Client: My target is an HU domain-containing protein from Porphyromonas, possibly one domain of it: MATLPYRLQARKMNVGPKAGKVIYSAAPILGQKVSFHELCKEIADDSTVGTADVKAVLDRLSKVIVRNLKKSLAVDCGDLGTFRPSLTSQSVEDPKEFKTSMIAPARVVFTPRMEFKNSLRECGFVLVRPGEDNPEGQEGSGTPTPNGGSNSGEQGSQGGGL

The starting design is this 63-residue minibinder: SDWEKMKDPEKLIDYAEKKAKEAGDKDAEALVKLARKILKKSPSPKVRRLVIIVARTVLSSLS

Modelled complex:
Amino acid sequence: MATLPYRLQARKMNVGPKAGKVIYSAAPILGQKVSFHELCKEIADDSTVGTADVKAVLDRLSKVIVRNLKKSLAVDCGDLGTFRPSLTSQSVEDPKEFKTSMIAPARVVFTPRMEFKNSLRECGFVLVRPGEDNPEGQEGSGTPTPNGGSNSGEQGSQGGGL
Amino acid sequence: SDWEKMKDPEKLIDYAEKKAKEAGDKDAEALVKLARKILKKSPSPKVRRLVIIVARTVLSSLS
Repeated sequence: MATLPYRLQARKMNVGPKAGKVIYSAAPILGQKVSFHELCKEIADDSTVGTADVKAVLDRLSKVIVRNLKKSLAVDCGDLGTFRPSLTSQSVEDPKEFKTSMIAPARVVFTPRMEFKNSLRECGFVLVRPGEDNPEGQEGSGTPTPNGGSNSGEQGSQGGGL
Repeated sequence: SDWEKMKDPEKLIDYAEKKAKEAGDKDAEALVKLARKILKKSPSPKVRRLVIIVARTVLSSLS
């Protein structure tokens, strides 16, 4: 079973009904990125020749997708999802006043398939306290512990200490 | 369409190649040939899934 590490992120509110208060929310902790080479190697089951072939397939696939986006076509990539071009522009009241220069640079929008959403739905979460390399949870966010001149104890200001 | 329900990577890639040739789309043909090559060399579940993605992308782009 997979668990996703998180940290508590403090934010001071500058406006609204909570102005001046510090509030906390979860923020993700991301590991090192899987490189393109590592991805291709994994797909090819660590075969050196297979890795090169997977790279060639993915490179060509990217070019086919881009070419069709440039034709103003959405591209359905099956279980991955769909790429589409997107435009936004300034608005006018009189159509005669619209100019192409009012269009912002086009964007690519990717909509993942539900499978990716479902892949993370069953993940649990683990709090990682500052200065820890492994999830542990011993400190919690308990009360300030009176320690004789040492660093703050295991009271933790983050997570749910007992 | 009929290919959207197809799950066999070999049948999908064959159909995608047929459609790419009918359209005269050389880039799609090259992509399909590369995907068939990796499917023959390493028909693992990961490669099969990649080939399905490639084939469906080509078919969608040609429809």

How does it sit?

Consultant: Every structure and binding effect here is computed rather than measured. The binder's second and third helices form most of the interface. Its L31, I38, L50, I53 and T57 cover a hydrophobic patch comprising the target's V57, L61, V64, C77 and L80. Around this patch, binder D25 and D27 form salt bridges with target R67, D27 also reaches target R60, and binder K37 and K41 pair with target D53.

Client: Take D27E, L31E and R49L. Binder D27 pairs with target R60 and R67, L31 rests on target V57, R60, L61 and V64, and R49 grazes target D79. What happens?

Consultant: This design underperforms badly in silico, with no reliable placement on the target. Burying a carboxylate where leucine meets hydrophobic side chains is a plausible cost, though the substitutions cannot be separated.

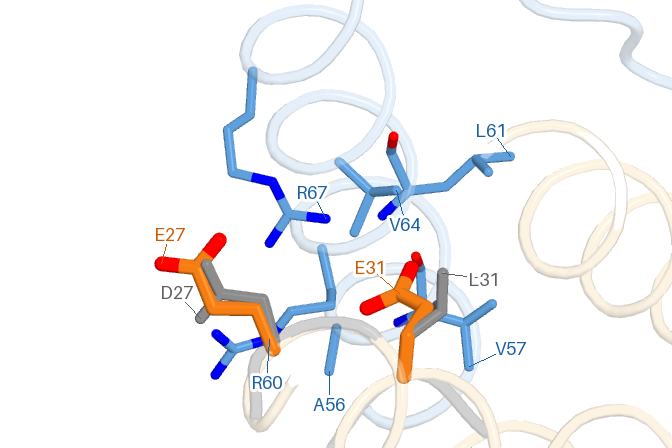
L31E and D27E, overlaid on the earlier pose near target V57, R60, L61, V64 and R67, with old side chains gray, new ones orange and target residues blue. Here and below, any dashes link polar atoms that lie close in one sampled model; only those that persist from model to model count as bonds in the text.

Client: What about D27Q, L34Y and I38M? Besides D27's salt bridges, these involve binder L34, against target A56 and R60, and binder I38, against target D53 and V57.

Consultant: It is far inferior to the start by the score, and its pose is uncertain. Glutamine removes a charge facing the target's arginines, and tyrosine and methionine may fit their sites poorly.

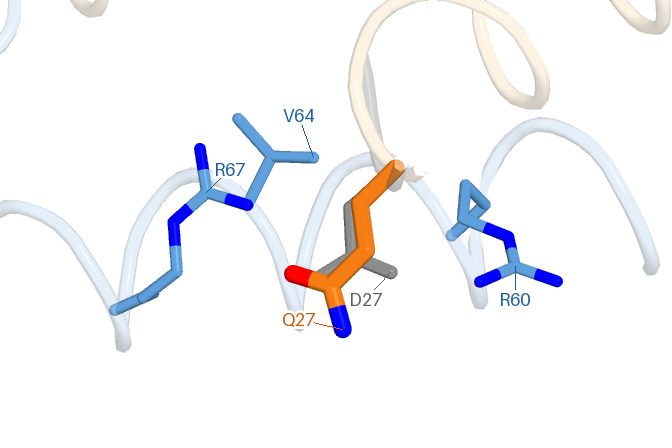
D27Q, overlaid on the earlier pose beside target R60, V64 and R67.

Client: And D25N, L31Y and K46M? Binder D25 pairs with target R67, L31 sits on the hydrophobic patch, and K46 lies along target E42 and I43 while pairing with D45.

Consultant: The modelled interface deteriorates sharply, leaving no trustworthy pose. Charged partners disappear at both ends of the site, and tyrosine may be too bulky for leucine's space.

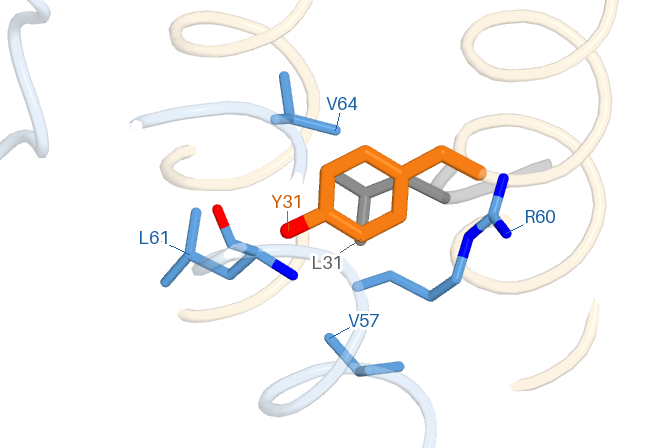
L31Y with target V57, R60, L61 and V64.

Client: How about L31I, K46D and S61L? Binder L31 and K46 have those same contacts, and S61 just brushes target N68.

Consultant: It underperforms the start by a wide margin in silico. Binder I31 keeps target R60 and V64 but loses V57 and L61, suggesting that isoleucine's early branch limits its reach. Binder D46 touches only target I43, having brought a negative charge to an acidic area. The new leucine meets target N68 and V75, but binder D25 loses its salt bridge and L50 shifts from target V57 to V54.

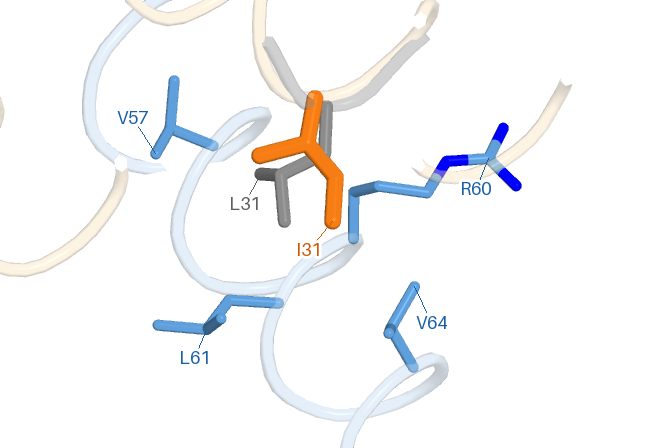
L31I with target V57, R60, L61 and V64.

Client: Consider A30N, L31F and I53L. Binder A30 touches target R60, L31 covers the patch around target L61, and I53 contacts target L80.

Consultant: By the score it is much inferior, and no dependable pose emerges. Phenylalanine and leucine preserve hydrophobicity, so shape may matter as well, although the asparagine could also contribute.

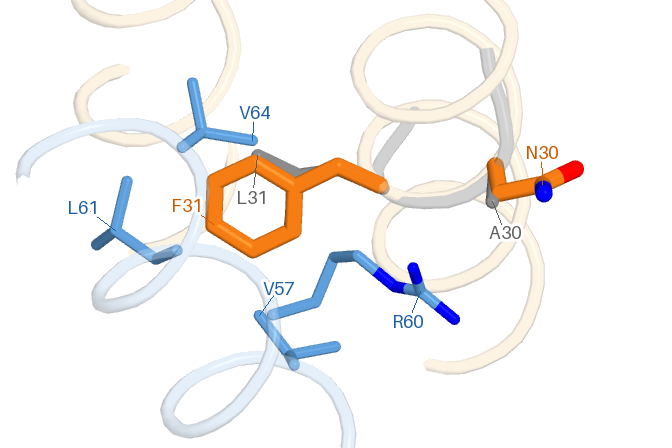
L31F and A30N, overlaid on the earlier pose near target V57, R60, L61 and V64.

Client: What do L34A, V47L and L50Q do? Binder L34 leans on target A56 and R60, V47 skims target I43, and L50 meets target V57.

Consultant: The modelled interface deteriorates severely, and the placement becomes unclear. Alanine probably leaves a gap, while glutamine presents a polar amide to a hydrophobic surface.

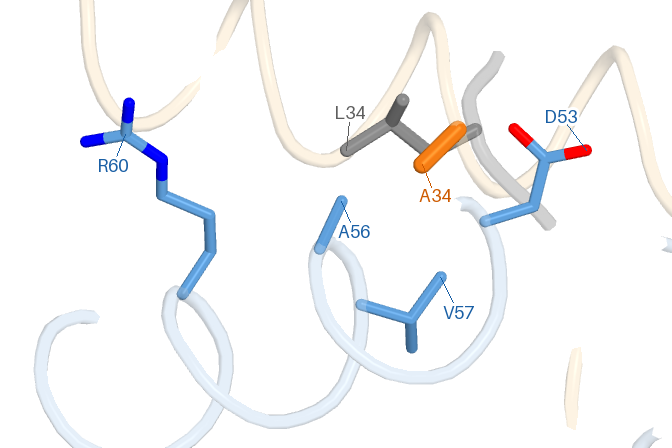
L34A with target D53, A56, V57 and R60.

Client: Suppose we take I38V, K41L and L50H. Binder I38 contacts target D53 and V57, K41 pairs with that same aspartate, and L50 shares the valine.

Consultant: That underperforms heavily in silico, without a credible pose. Leucine cannot make lysine's salt bridge, and a shorter valine plus a polar histidine may cover target V57 less well.

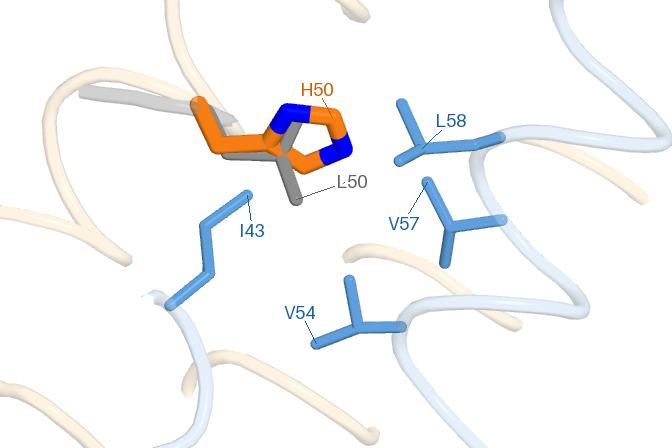
L50H, overlaid on the earlier pose among target I43, V54, V57 and L58.

Client: And K41W, L50V and S61Y? The old residues respectively pair with target D53, rest on target V57 and graze target N68.

Consultant: It is greatly inferior by the score, with its position unresolved, so the starting sequence remains the best design so far. Losing lysine's charge, shortening the leucine and adding large rings are all possible causes.

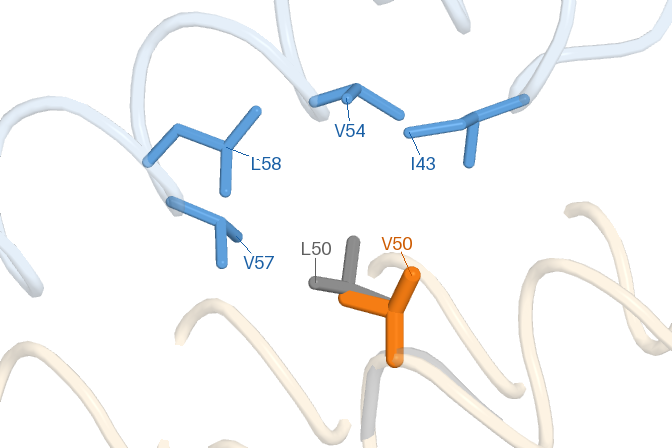
L50V, overlaid on the earlier pose among target I43, V54, V57 and L58.

Client: What of L34E, R49F and I52R? Binder L34 contacts target A56 and R60, R49 only brushes target D79, and I52 has no lasting contact.

Consultant: This outperforms the start in silico and becomes the best design so far, carrying all three substitutions forward. Binder F49 lies against target D79, and R52 forms a salt bridge with it, suggesting that arginine is better placed there. Binder E34 touches target R60 but sits near the like-charged target D53, and binder D27 loses its bridge to R60. Binder I38 adds target V54, while K46 switches its bridge from target D45 to E42. The gain belongs to the set.

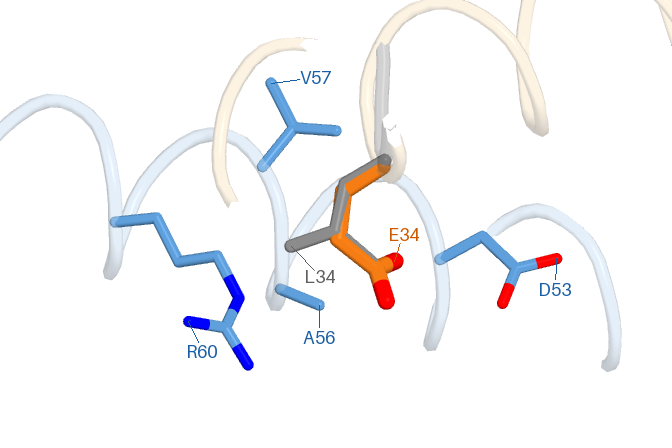
L34E with target D53, A56, V57 and R60.

Client: From there, consider K37R, I53E and R56D. Binder K37 touches and pairs with target D53, I53 now contacts target C77 and L80, and R56 lies over target G78.

Consultant: The modelled interface deteriorates drastically, and the pose cannot be trusted. The new carboxylates would face hydrophobic side chains near the target's acidic D76 and D79, likely a poor match. Arginine keeps lysine's charge, but its own effect is unknown.

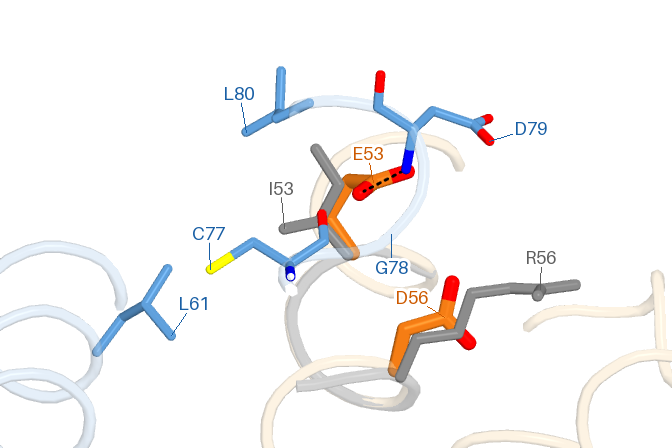
I53E and R56D with target L61, C77, G78, D79 and L80.

Client: How do A30E, I53V and R56F fare? Binder A30 touches target R60, while I53 and R56 cover target C77, L80 and G78.

Consultant: The design is superior by the score, so these substitutions join the best design so far. Binder V53 retains target C77 and L80, and F56 spreads across target C77 and G78; a flat ring may suit the open surface at a glycine. Binder E30 rests against target R60, with which binder D27 and E34 now form salt bridges, and E34's clash of charges disappears. Binder S60 also hydrogen-bonds to the backbone of target D76. No substitution can be credited alone.

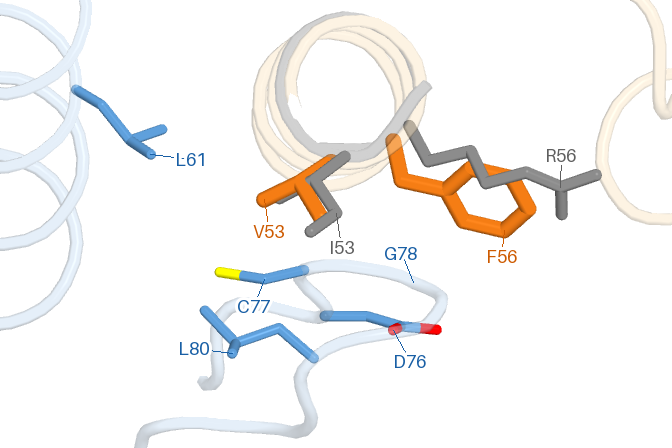
I53V and R56F with target L61, D76, C77, G78 and L80.

Client: What about V32A, I38L and V47I? Binder V32 makes no consistent contact, I38 covers target D53, V54 and V57, and V47 skims target I43.

Consultant: It performs about the same in silico, so nothing is carried forward. Binder L38 keeps those contacts and adds target V49, while A32 stays clear and I47 remains peripheral. Binder K37 loses target D53, and L50 loses target L58, so gains and losses may cancel.

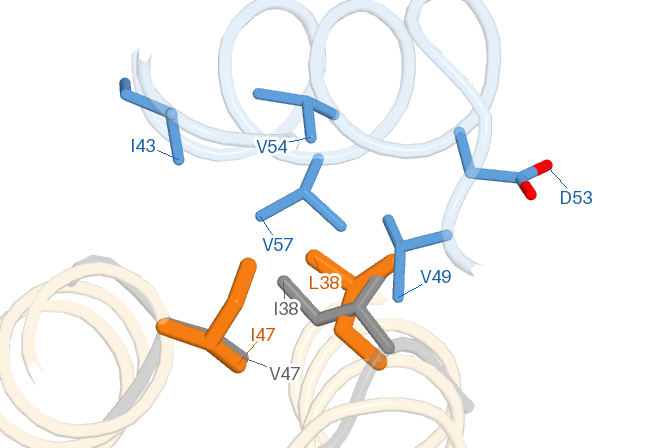
I38L and V47I with target I43, V49, D53, V54 and V57.

Client: And E30D, L31I and S44M? Binder E30 lies on target R60, L31 on target V57, R60, L61 and V64, and S44 now grazes target I43 and D45.

Consultant: It is far inferior to the best design so far by the score. Binder I31 loses target V57 and V64, D30 hardly reaches target R60, and M44 finds no stable partner. Binder I38 also slips off target V57, and D27 loses its bridge to target R60. Both L31I designs cover less of the patch, making isoleucine the main suspect.

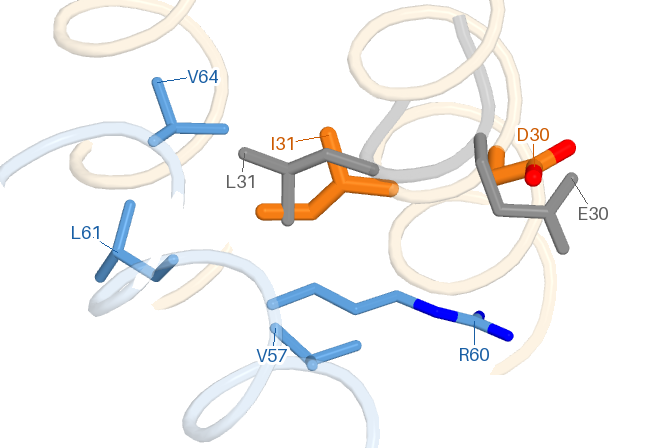
L31I and E30D with target V57, R60, L61 and V64.

Client: Take D25P, E30Y and S44A. Binder D25 pairs with target R67, E30 touches target R60, and S44 brushes target I43 and D45.

Consultant: The modelled interface holds roughly level, and the best design so far stands. Binder P25 rests on target R67 and Y30 on target R60, while A44 makes no regular contact. Binder D27 gives up its bridge to R60 but touches target V64. Packing against the arginines may compensate for lost charge pairing.

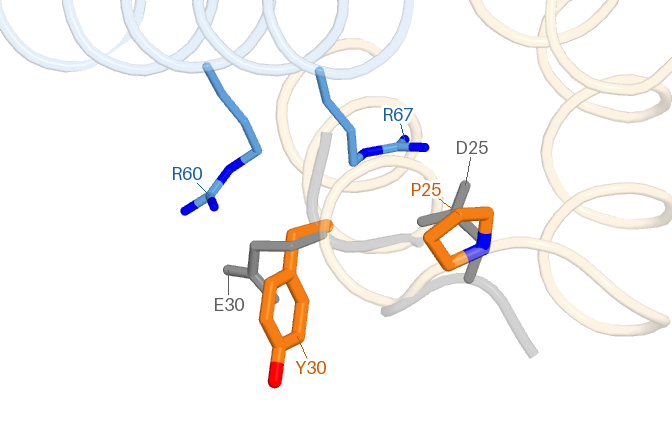
D25P and E30Y with target R60 and R67.

Client: What follows from S42K, L50V and R52N? Binder S42 grazes target D45, L50 now covers target V57 and L58, and R52 pairs with target D79.

Consultant: This underperforms the best design so far in silico. Binder V50 touches target I43 instead of its former partners, and neither K42 nor N52 holds a contact. Binder F49 gains target L80, but L31 loses target V57. Thinner hydrophobic coverage and the missing salt bridge probably both matter.

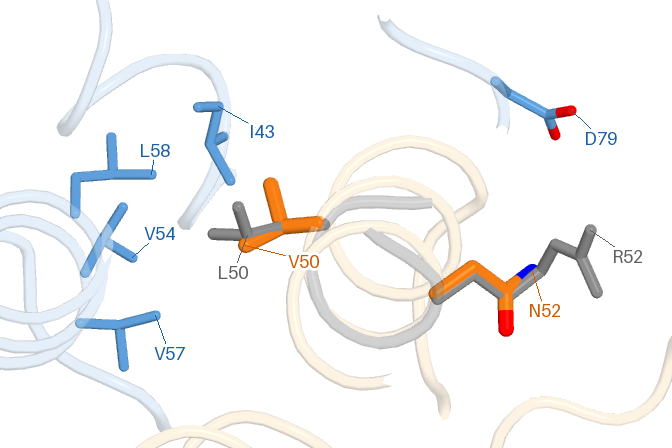
L50V and R52N with target I43, V54, V57, L58 and D79.

Client: How about E10L, D14R and E34M? Binder E10 and D14, in the first helix, have no persistent target contacts, while E34 touches and pairs with target R60.

Consultant: By the score it is essentially tied, so it is not adopted. Binder L10 and R14 stay out of the interface. Binder M34 trades the salt bridge for packing on target A56 and V57, and K37 loses target D53. Position 34 apparently borders both charged and hydrophobic surfaces and can use either.

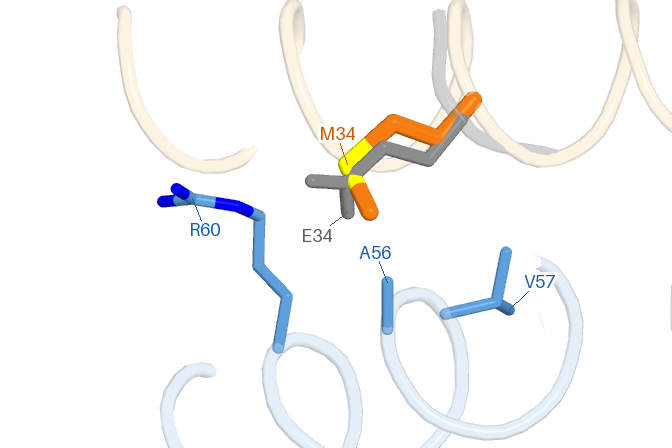
E34M with target A56, V57 and R60.

Client: And E30D, I38L and S60G? Binder E30 touches target R60, I38 covers target D53, V54 and V57, and S60 contacts target D76 and hydrogen-bonds to its backbone.

Consultant: In silico it comes out about even, and the best design so far is retained. Binder L38 preserves its predecessor's contacts, while G60 loses target D76. Binder D30 takes over pairing with target R60 from D27 and E34, so these acids seem able to cover for one another. That tolerance also strengthens the suspicion of L31I in the earlier E30D design.

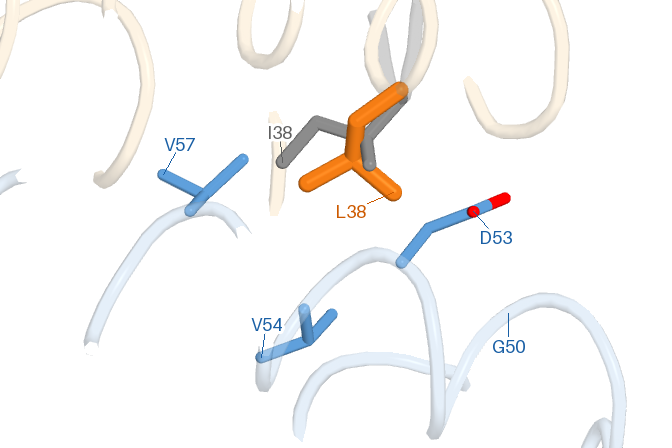
I38L with target G50, D53, V54 and V57.

Client: Which design is best overall?

Consultant: The one combining A30E, L34E, R49F, I52R, I53V and R56F. It outperforms the start in silico, and its interface is confidently predicted: SDWEKMKDPEKLIDYAEKKAKEAGDKDAEELVKEARKILKKSPSPKVRFLVRVVAFTVLSSLS

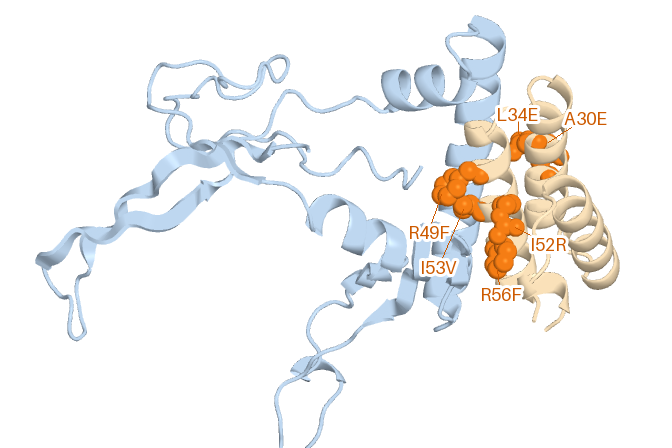
The whole final complex, with the target pale blue, the binder pale orange and side chains that differ from the start as orange spheres.

Client: So what does this target want from a binder?

Consultant: The predictions favor a closely fitted hydrophobic center. Keep leucine at binder positions 31 and 50, over target V57, L58, L61 and V64; every design replacing either fares worse, although always alongside other substitutions. Binder position 38 accepts isoleucine or leucine, and binder V53, F56 and T57 suit the surface around target C77, G78 and L80.

At the rim, they favor complementary charges: acids such as binder D27 and E34 toward target R60 and R67, binder K37 and K41 toward target D53, K46 toward target E42 and D45, and R52, beside F49, toward target D79. Binder positions 25, 30, 34 and 60 allow some variation.

The predictions argue against rings or early branching at binder position 31, shorter or polar residues at 50, removing the charge at 41, and acids facing the hydrophobic center or the target's acidic patches.